The target is an AlpA family transcriptional regulator from Pelomonas saccharophila.

Target sequence: MARLLRIESVLAQTGQARTTHYECVAAGTMTSPIKIGPRASAWPDDEVDAIVKARIGGATDDDLRRLVTRLHAERKALAAQREASHAA

Starting nanobody, numbered sequentially along the chain: QVQLQESGGGLVQPGGSLRLSCAASGSISSLVAMGWYRQTPGNQRELVATIFSSGKTKYADSLKGRFTISRENAENTVYLQMNSLKPEDTAIYYCKYDQRDDDDDYEPYWGQGTQVTVSS

In silico complex, binder last:
Amino acid sequence: MARLLRIESVLAQTGQARTTHYECVAAGTMTSPIKIGPRASAWPDDEVDAIVKARIGGATDDDLRRLVTRLHAERKALAAQREASHAA
Amino acid sequence: QVQLQESGGGLVQPGGSLRLSCAASGSISSLVAMGWYRQTPGNQRELVATIFSSGKTKYADSLKGRFTISRENAENTVYLQMNSLKPEDTAIYYCKYDQRDDDDDYEPYWGQGTQVTVSS
Repeated sequence: MARLLRIESVLAQTGQARTTHYECVAAGTMTSPIKIGPRASAWPDDEVDAIVKARIGGATDDDLRRLVTRLHAERKALAAQREASHAA
Repeated sequence: QVQLQESGGGLVQPGGSLRLSCAASGSISSLVAMGWYRQTPGNQRELVATIFSSGKTKYADSLKGRFTISRENAENTVYLQMNSLKPEDTAIYYCKYDQRDDDDDYEPYWGQGTQVTVSS
């Protein structure tokens, strides 16, 4: 079951300061947020969990960038499935 | 809205140097980072360098210290000094400007790109 986490919940899971979290987003070692409203952003919980587990396993920044690239590609696959609806 | 103006690209011989610049204007908020990415046809955009609001920098490992990112704090302008250029550095280089507001609304902005061609 996928859930979308707001920043406070993300920080509780990563143990990072808010500034550090956004630096990771900017440097590609955390996934980009998804807009859930005009002024509201969130992160998929499975992505946050994957990144936390990778860090526990000793992932380097390059490892994390590769993981983030894969996670973003998985988002595109979900969008493609929606567009490929057979209902029409 | 933030607008980015890139400049400094062009054609250069192997071993040469270029200095890219990118100026941000418009609805500027709390800076997270400015940076440079590059892309070749058929490939994903890849990080070249990032400079954070603190002044800390990060680089792609593959550049082996040939590129230097710097920022002018007062002008919201970032520079990429590219030295010892190789044909493999040929790409479209994109400026990125990352900011957030008080509502945690993360706002990445991209430039339109500037072509760098390294060819003899």

All structures and effects on binding described here are a prediction model's presumably reasonable guesses, and none has been measured.

The first variant changes aspartate 103 to tyrosine and tyrosine 106 to glutamate, both in the binder's CDR3 loop. The pair is predicted to be strongly deleterious. In the starting design, Asp103 forms a salt bridge with target Arg39, and Tyr106 rests against target Tyr22, Val25 and Pro33. The variant cannot be placed reliably on the target. A charged glutamate probably suits that largely nonpolar patch poorly, although the two mutations are not separated here. The starting sequence remains the working design.

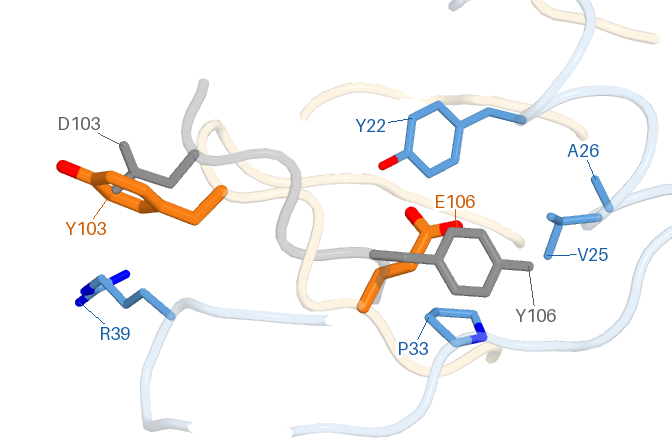
Binder tyrosine 106 to glutamate and aspartate 103 to tyrosine, with old side chains in gray, new ones in orange, and target Tyr22, Val25, Pro33 and Arg39 in blue. In every panel, a dashed line is a polar contact in that particular model; the text counts only contacts that most of the models share.

Alanine 33 to methionine in CDR1, combined with aspartate 105 to leucine in CDR3, is computed to be highly unfavorable. Ala33 originally grazes target Ala26, while Asp105 pairs with target Lys35. No dependable complex emerges after the change. Leucine cannot replace the salt bridge, and methionine may crowd the target helix, so either could be responsible.

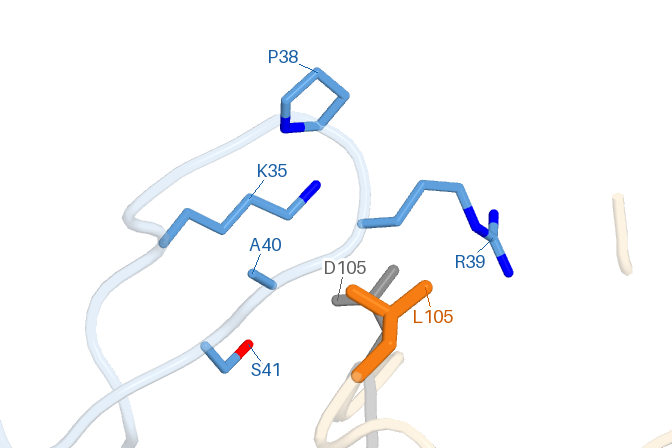
Binder aspartate 105 to leucine, with target Lys35, Arg39 and Ser41.

The next variant changes alanine 33 to glycine, and the predicted effect is positive. The faint contact with target Ala26 disappears. Elsewhere, binder framework residue Gln44 comes to rest on target Thr69, and binder Asp104 loses a backbone hydrogen bond to target Tyr22. Since glycine makes no lasting contact itself, removing the methyl group may act indirectly, by letting the nanobody settle differently. Gly33 enters the working design.

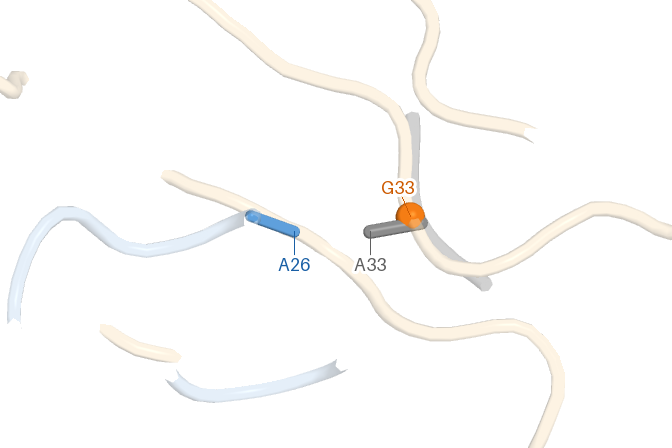
Binder alanine 33 to glycine, beside target Ala26.

On its own, aspartate 103 to tyrosine is predicted to be neutral. The salt bridge with target Arg39 gives way to packing and a hydrogen bond with the same arginine, apparently an even trade. Binder Asp105 gains a hydrogen bond to target Ser41, but binder Arg100 comes near the like charge of target Arg18. The mutation is not kept, though it suggests that replacing Tyr106 is the main fault of the first variant.

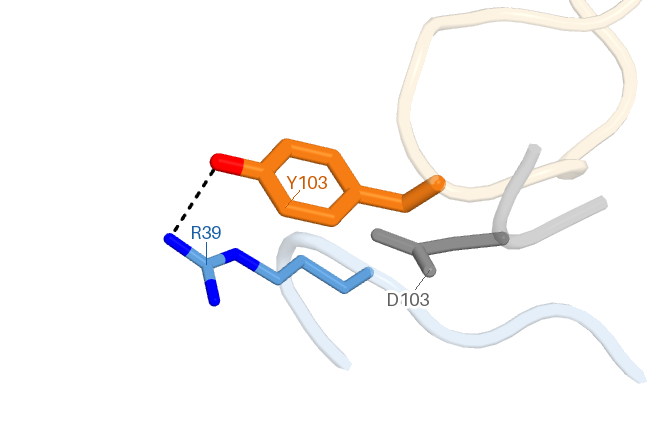
Binder aspartate 103 to tyrosine, beside target Arg39.

Three CDR3 mutations come together next: lysine 96 to arginine, arginine 100 to tyrosine and aspartate 103 to tyrosine. The combination is predicted to be beneficial. Arg96, like the lysine, only skims target Val25 and Ala26, and now also reaches target Ser32. Tyr100 keeps the packing against target Tyr22, and Tyr103 lies against target Arg39. Binder Val32 gains contact with target Glu23, binder Tyr37 bonds to the backbone of target Gly28, and binder Asp104 recovers its backbone hydrogen bond. Removing a positive charge near target Arg18 is a plausible reason for the gain, but no single mutation can be credited. All three are carried forward.

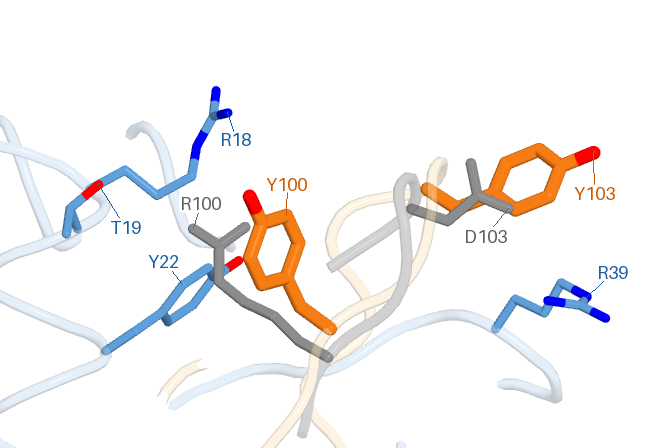
Binder arginine 100 to tyrosine and aspartate 103 to tyrosine, with target Arg18, Tyr22 and Arg39.

Changing lysine 56 to serine and lysine 58 to arginine in CDR2, along with aspartate 98 to alanine in CDR3, has a strongly negative predicted effect. Ser56 gives up the salt bridge to target Glu23. Arg58 exchanges the salt bridge to target Asp61 for glancing contacts with that residue and target Arg65, and Ala98 no longer rests on target Ala26. Binder Val32, Asp104 and Asp105 also lose contacts. The loss of charge pairing probably contributes, and the working design stays as it is.

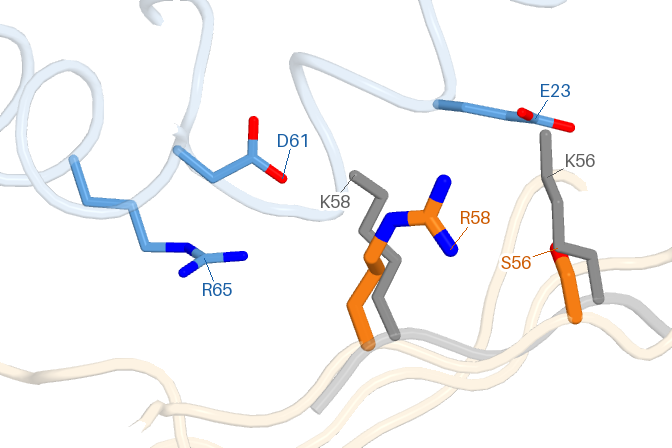
Binder lysine 58 to arginine and lysine 56 to serine, with target Glu23, Asp61 and Arg65.

Valine 32 to glycine in CDR1, with tyrosine 103 to leucine, is computed to be very unfavorable. Val32 sits against target Tyr22 and Glu23, and glycine has no side chain to fill that space. Leu103 only brushes target Arg18 and Arg39, whereas the tyrosine packs against Arg39. New contacts with target Ala27 and Arg18 appear elsewhere, but binder Asp105 lets go of target Ala40 and Ser41. Both mutations remove packing, so the cost cannot be assigned to either one.

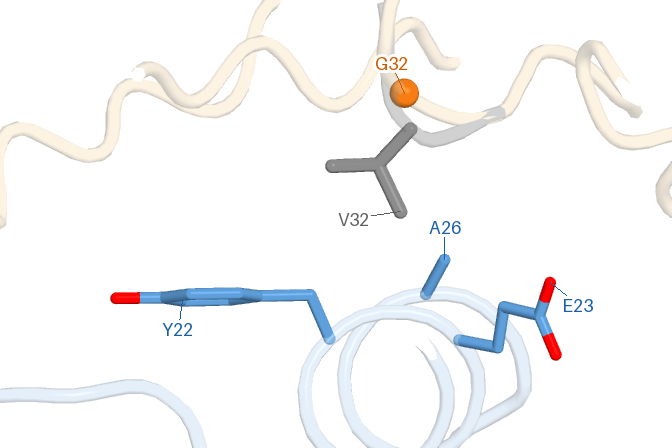
Binder valine 32 to glycine, with target Tyr22, Glu23 and Ala26.

The single mutation aspartate 105 to isoleucine is predicted to be strongly deleterious. Asp105 forms a salt bridge with target Lys35, hydrogen bonds to target Ser41 and lies against target Arg39 and Ala40. Isoleucine retains only the Arg39 contact, and binder Asp104 and Tyr106 lose hydrogen bonds as well. This polar site appears to need the carboxylate, which also fits the earlier result with leucine.

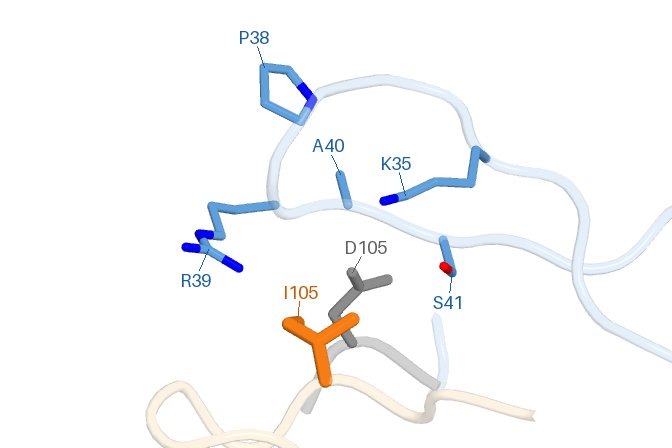
Binder aspartate 105 to isoleucine, with target Lys35, Arg39, Ala40 and Ser41.

For phenylalanine 52 to histidine in CDR2, together with aspartate 104 to threonine in CDR3, the predicted effect is sharply negative. In the working design, Phe52 leans on target Glu23. Asp104, although near the like charge of target Glu8, makes a salt bridge with target Arg18 and a backbone hydrogen bond to target Tyr22. The variant has no trustworthy bound arrangement, so either the more polar ring or the missing charge could be the cause.

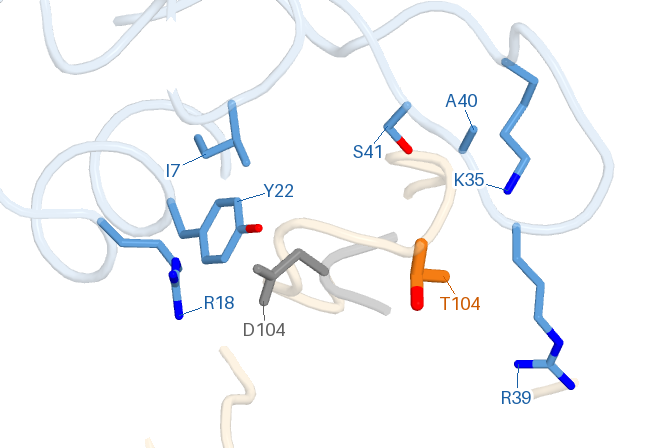
Binder aspartate 104 to threonine, superimposed on the working design's pose, with target Ile7, Arg18 and Tyr22.

Valine 32 to tyrosine is computed to be highly unfavorable. Despite its size, tyrosine keeps none of valine's packing against target Tyr22 and Glu23. Binder Asp104 picks up target Arg6 and Ile7 while losing its backbone bond to Tyr22, and binder Asp105 loses target Ala40 and Ser41. The ring probably does not fit where the compact valine does, and the disturbance seems to spread to CDR3.

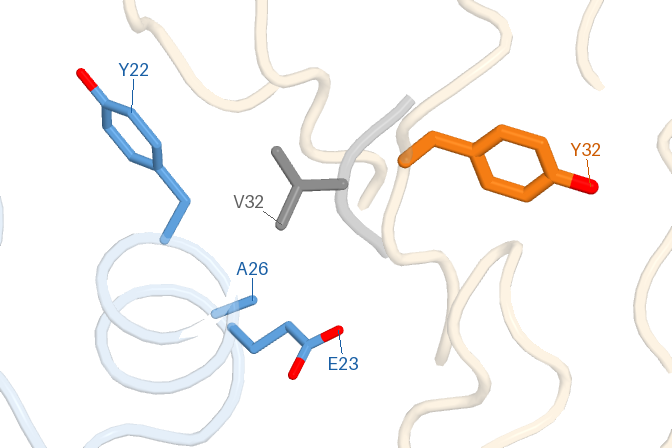
Binder valine 32 to tyrosine, with target Tyr22, Glu23 and Ala26.

Taken alone, lysine 58 to arginine is predicted to be neutral and is not adopted. Either positive side chain forms the salt bridge with target Asp61. The cost of the earlier variant containing Arg58 therefore probably involves its mutations at binder positions 56 or 98.

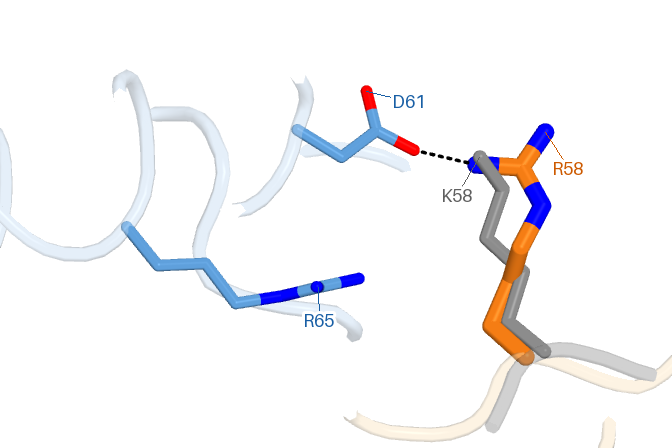
Binder lysine 58 to arginine, with target Asp61 and Arg65.

Phenylalanine 52 to tyrosine has a strongly negative predicted effect. The new ring still meets target Glu23 and adds target Ala27. However, binder Tyr37 loses its hydrogen bonds to the backbone of target Ala26 and Gly28, binder Gln44 leaves target Thr69, and binder Lys58 approaches the like charge of target Arg65. Accommodating the hydroxyl may shift the framework, so a local gain in contact comes with larger losses elsewhere.

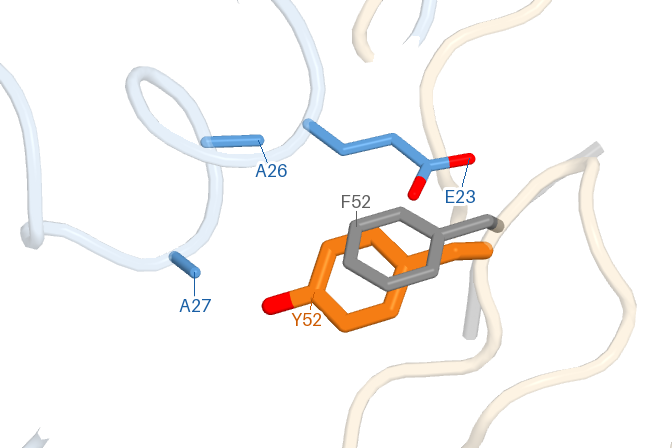
Binder phenylalanine 52 to tyrosine, with target Glu23, Ala26 and Ala27.

In CDR1, leucine 31 to phenylalanine is computed to be unfavorable. Neither side chain touches the target consistently, and the contacts do not explain the result.

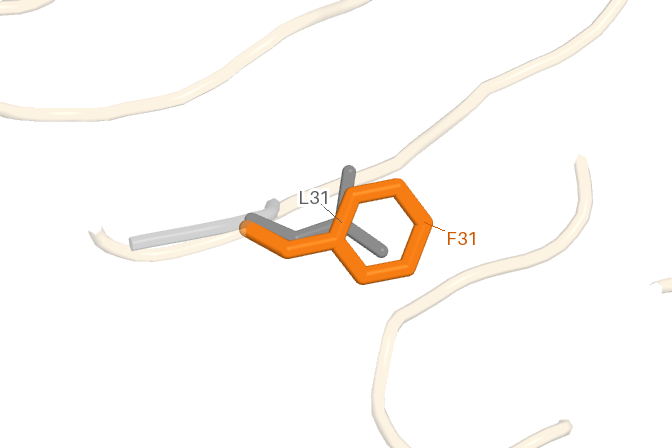
Binder leucine 31 to phenylalanine, with no target residue near enough to draw.

Threonine 50 to tryptophan, in CDR2, is predicted to be severely deleterious. Thr50 lies just within reach of target Ala26 and Ala27, and with tryptophan there the nanobody finds no convincing position on the target. The gap beside this helix is probably too narrow for so large a ring.

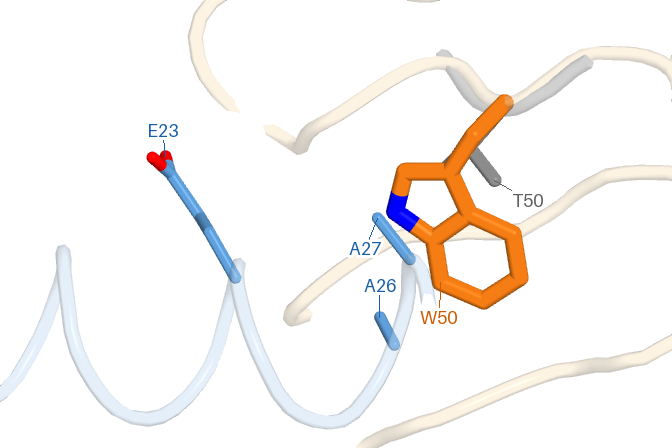
Binder threonine 50 to tryptophan, superimposed on the working design's pose, with target Glu23, Ala26 and Ala27.

Lysine 58 to arginine, now paired with proline 108 to glutamate in CDR3, is computed to be favorable. Pro108 has no stable contact, whereas Glu108 hydrogen bonds to target Ser32. Arg58 loses the salt bridge and only grazes target Asp61 and Arg65. Binder Arg96 now bonds to the backbone of target Val25 and packs against target Ala26, while binder Asp104 gains target Ile7 and loses its backbone bond to Tyr22. Because Arg58 alone is neutral, Glu108 is the likelier source of the gain, although the two may cooperate. Both join the working design.

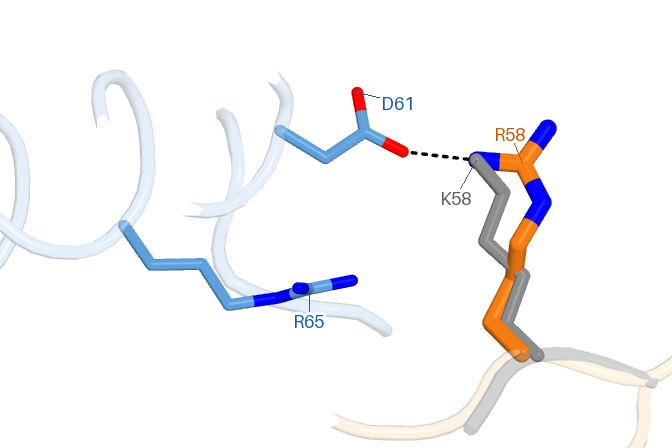
Binder lysine 58 to arginine in the paired variant, with target Asp61 and Arg65.

With aspartate 104 to tyrosine and glutamate 108 to leucine, the predicted effect is negative. Tyr104 replaces the salt bridge to target Arg18 with packing and a backbone hydrogen bond, and it leaves target Ile7. Leu108 cannot keep the hydrogen bond to target Ser32. Binder Asp101 also loses a salt bridge with target Arg39, and binder Arg96 and Tyr106 lose contacts. The missing polar interactions may explain the decline, but the share of each mutation is unknown.

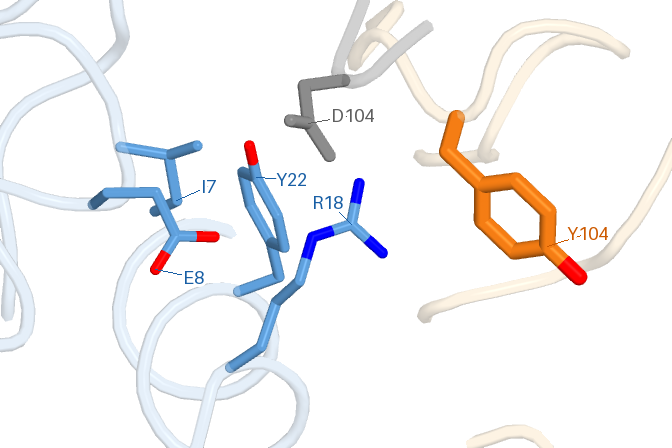
Binder aspartate 104 to tyrosine, with target Ile7, Glu8, Arg18 and Tyr22.

Aspartate 101 to glutamine plus aspartate 104 to tryptophan is predicted to be neutral. The salt bridges with target Arg39 and Arg18 both disappear, and Gln101 finds no regular partner. Trp104 keeps the packing against target Ile7, removes the like charge near target Glu8 and forms a hydrogen bond between its own backbone and that of target Ser41. Gains and losses seem to cancel, and neither mutation is kept.

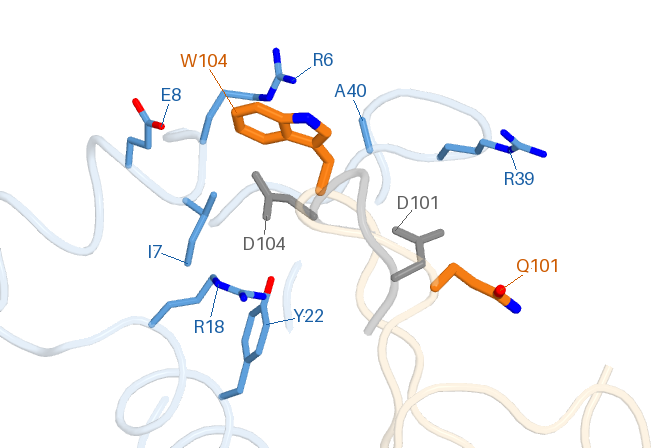
Binder aspartate 104 to tryptophan and aspartate 101 to glutamine, with target Ile7, Glu8, Arg18 and Arg39.

The best design overall carries Gly33, Arg58, Arg96, Tyr100, Tyr103 and Glu108. Relative to the starting nanobody, their combined effect is computed to be strongly favorable.

Final sequence: QVQLQESGGGLVQPGGSLRLSCAASGSISSLVGMGWYRQTPGNQRELVATIFSSGKTRYADSLKGRFTISRENAENTVYLQMNSLKPEDTAIYYCRYDQYDDYDDYEEYWGQGTQVTVSS

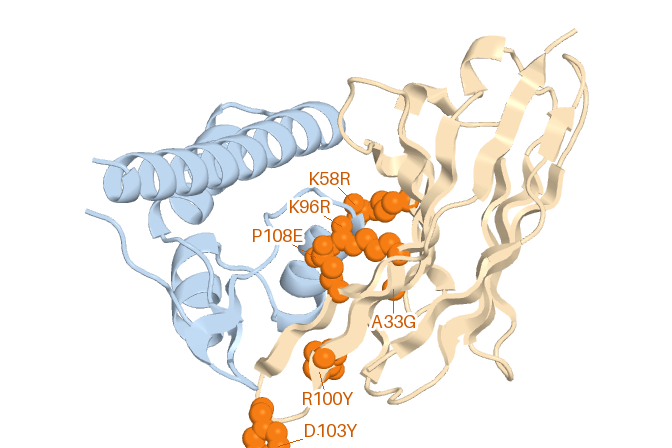
The final complex, with the target in pale blue, the binder in pale orange and the side chains that differ from the start as orange spheres.

The predictions favor a binder that fits closely around the target helix from Tyr22 to Ala27. On the binder, this means a compact nonpolar Val32, a Phe52 without an added hydroxyl, and an aromatic Tyr106 covering target Tyr22, Val25 and Pro33. Binder Tyr100 adds packing, and binder Tyr37 and Arg96 supply hydrogen bonds to the target backbone. Small residues are preferred beside the helix, with glycine at binder position 33 and threonine at 50.

Around this center, the predictions favor matched polar groups. The clearest case is binder Asp105, facing target Lys35 and Ser41. Binder Lys56 opposite target Glu23, binder Asp98 against target Ala26 and binder Glu108 beside target Ser32 also look useful, though the evidence comes from combined mutations. There is more freedom at binder position 58, which accepts lysine or arginine, at 103, which accepts aspartate or tyrosine, and at 104, which accepts tryptophan at least alongside Gln101. The changes to avoid, as predicted, are bulky rings at binder positions 31, 32 and 50, tyrosine at 52, a nonpolar side chain at 105 and, probably, a negative charge in place of Tyr106.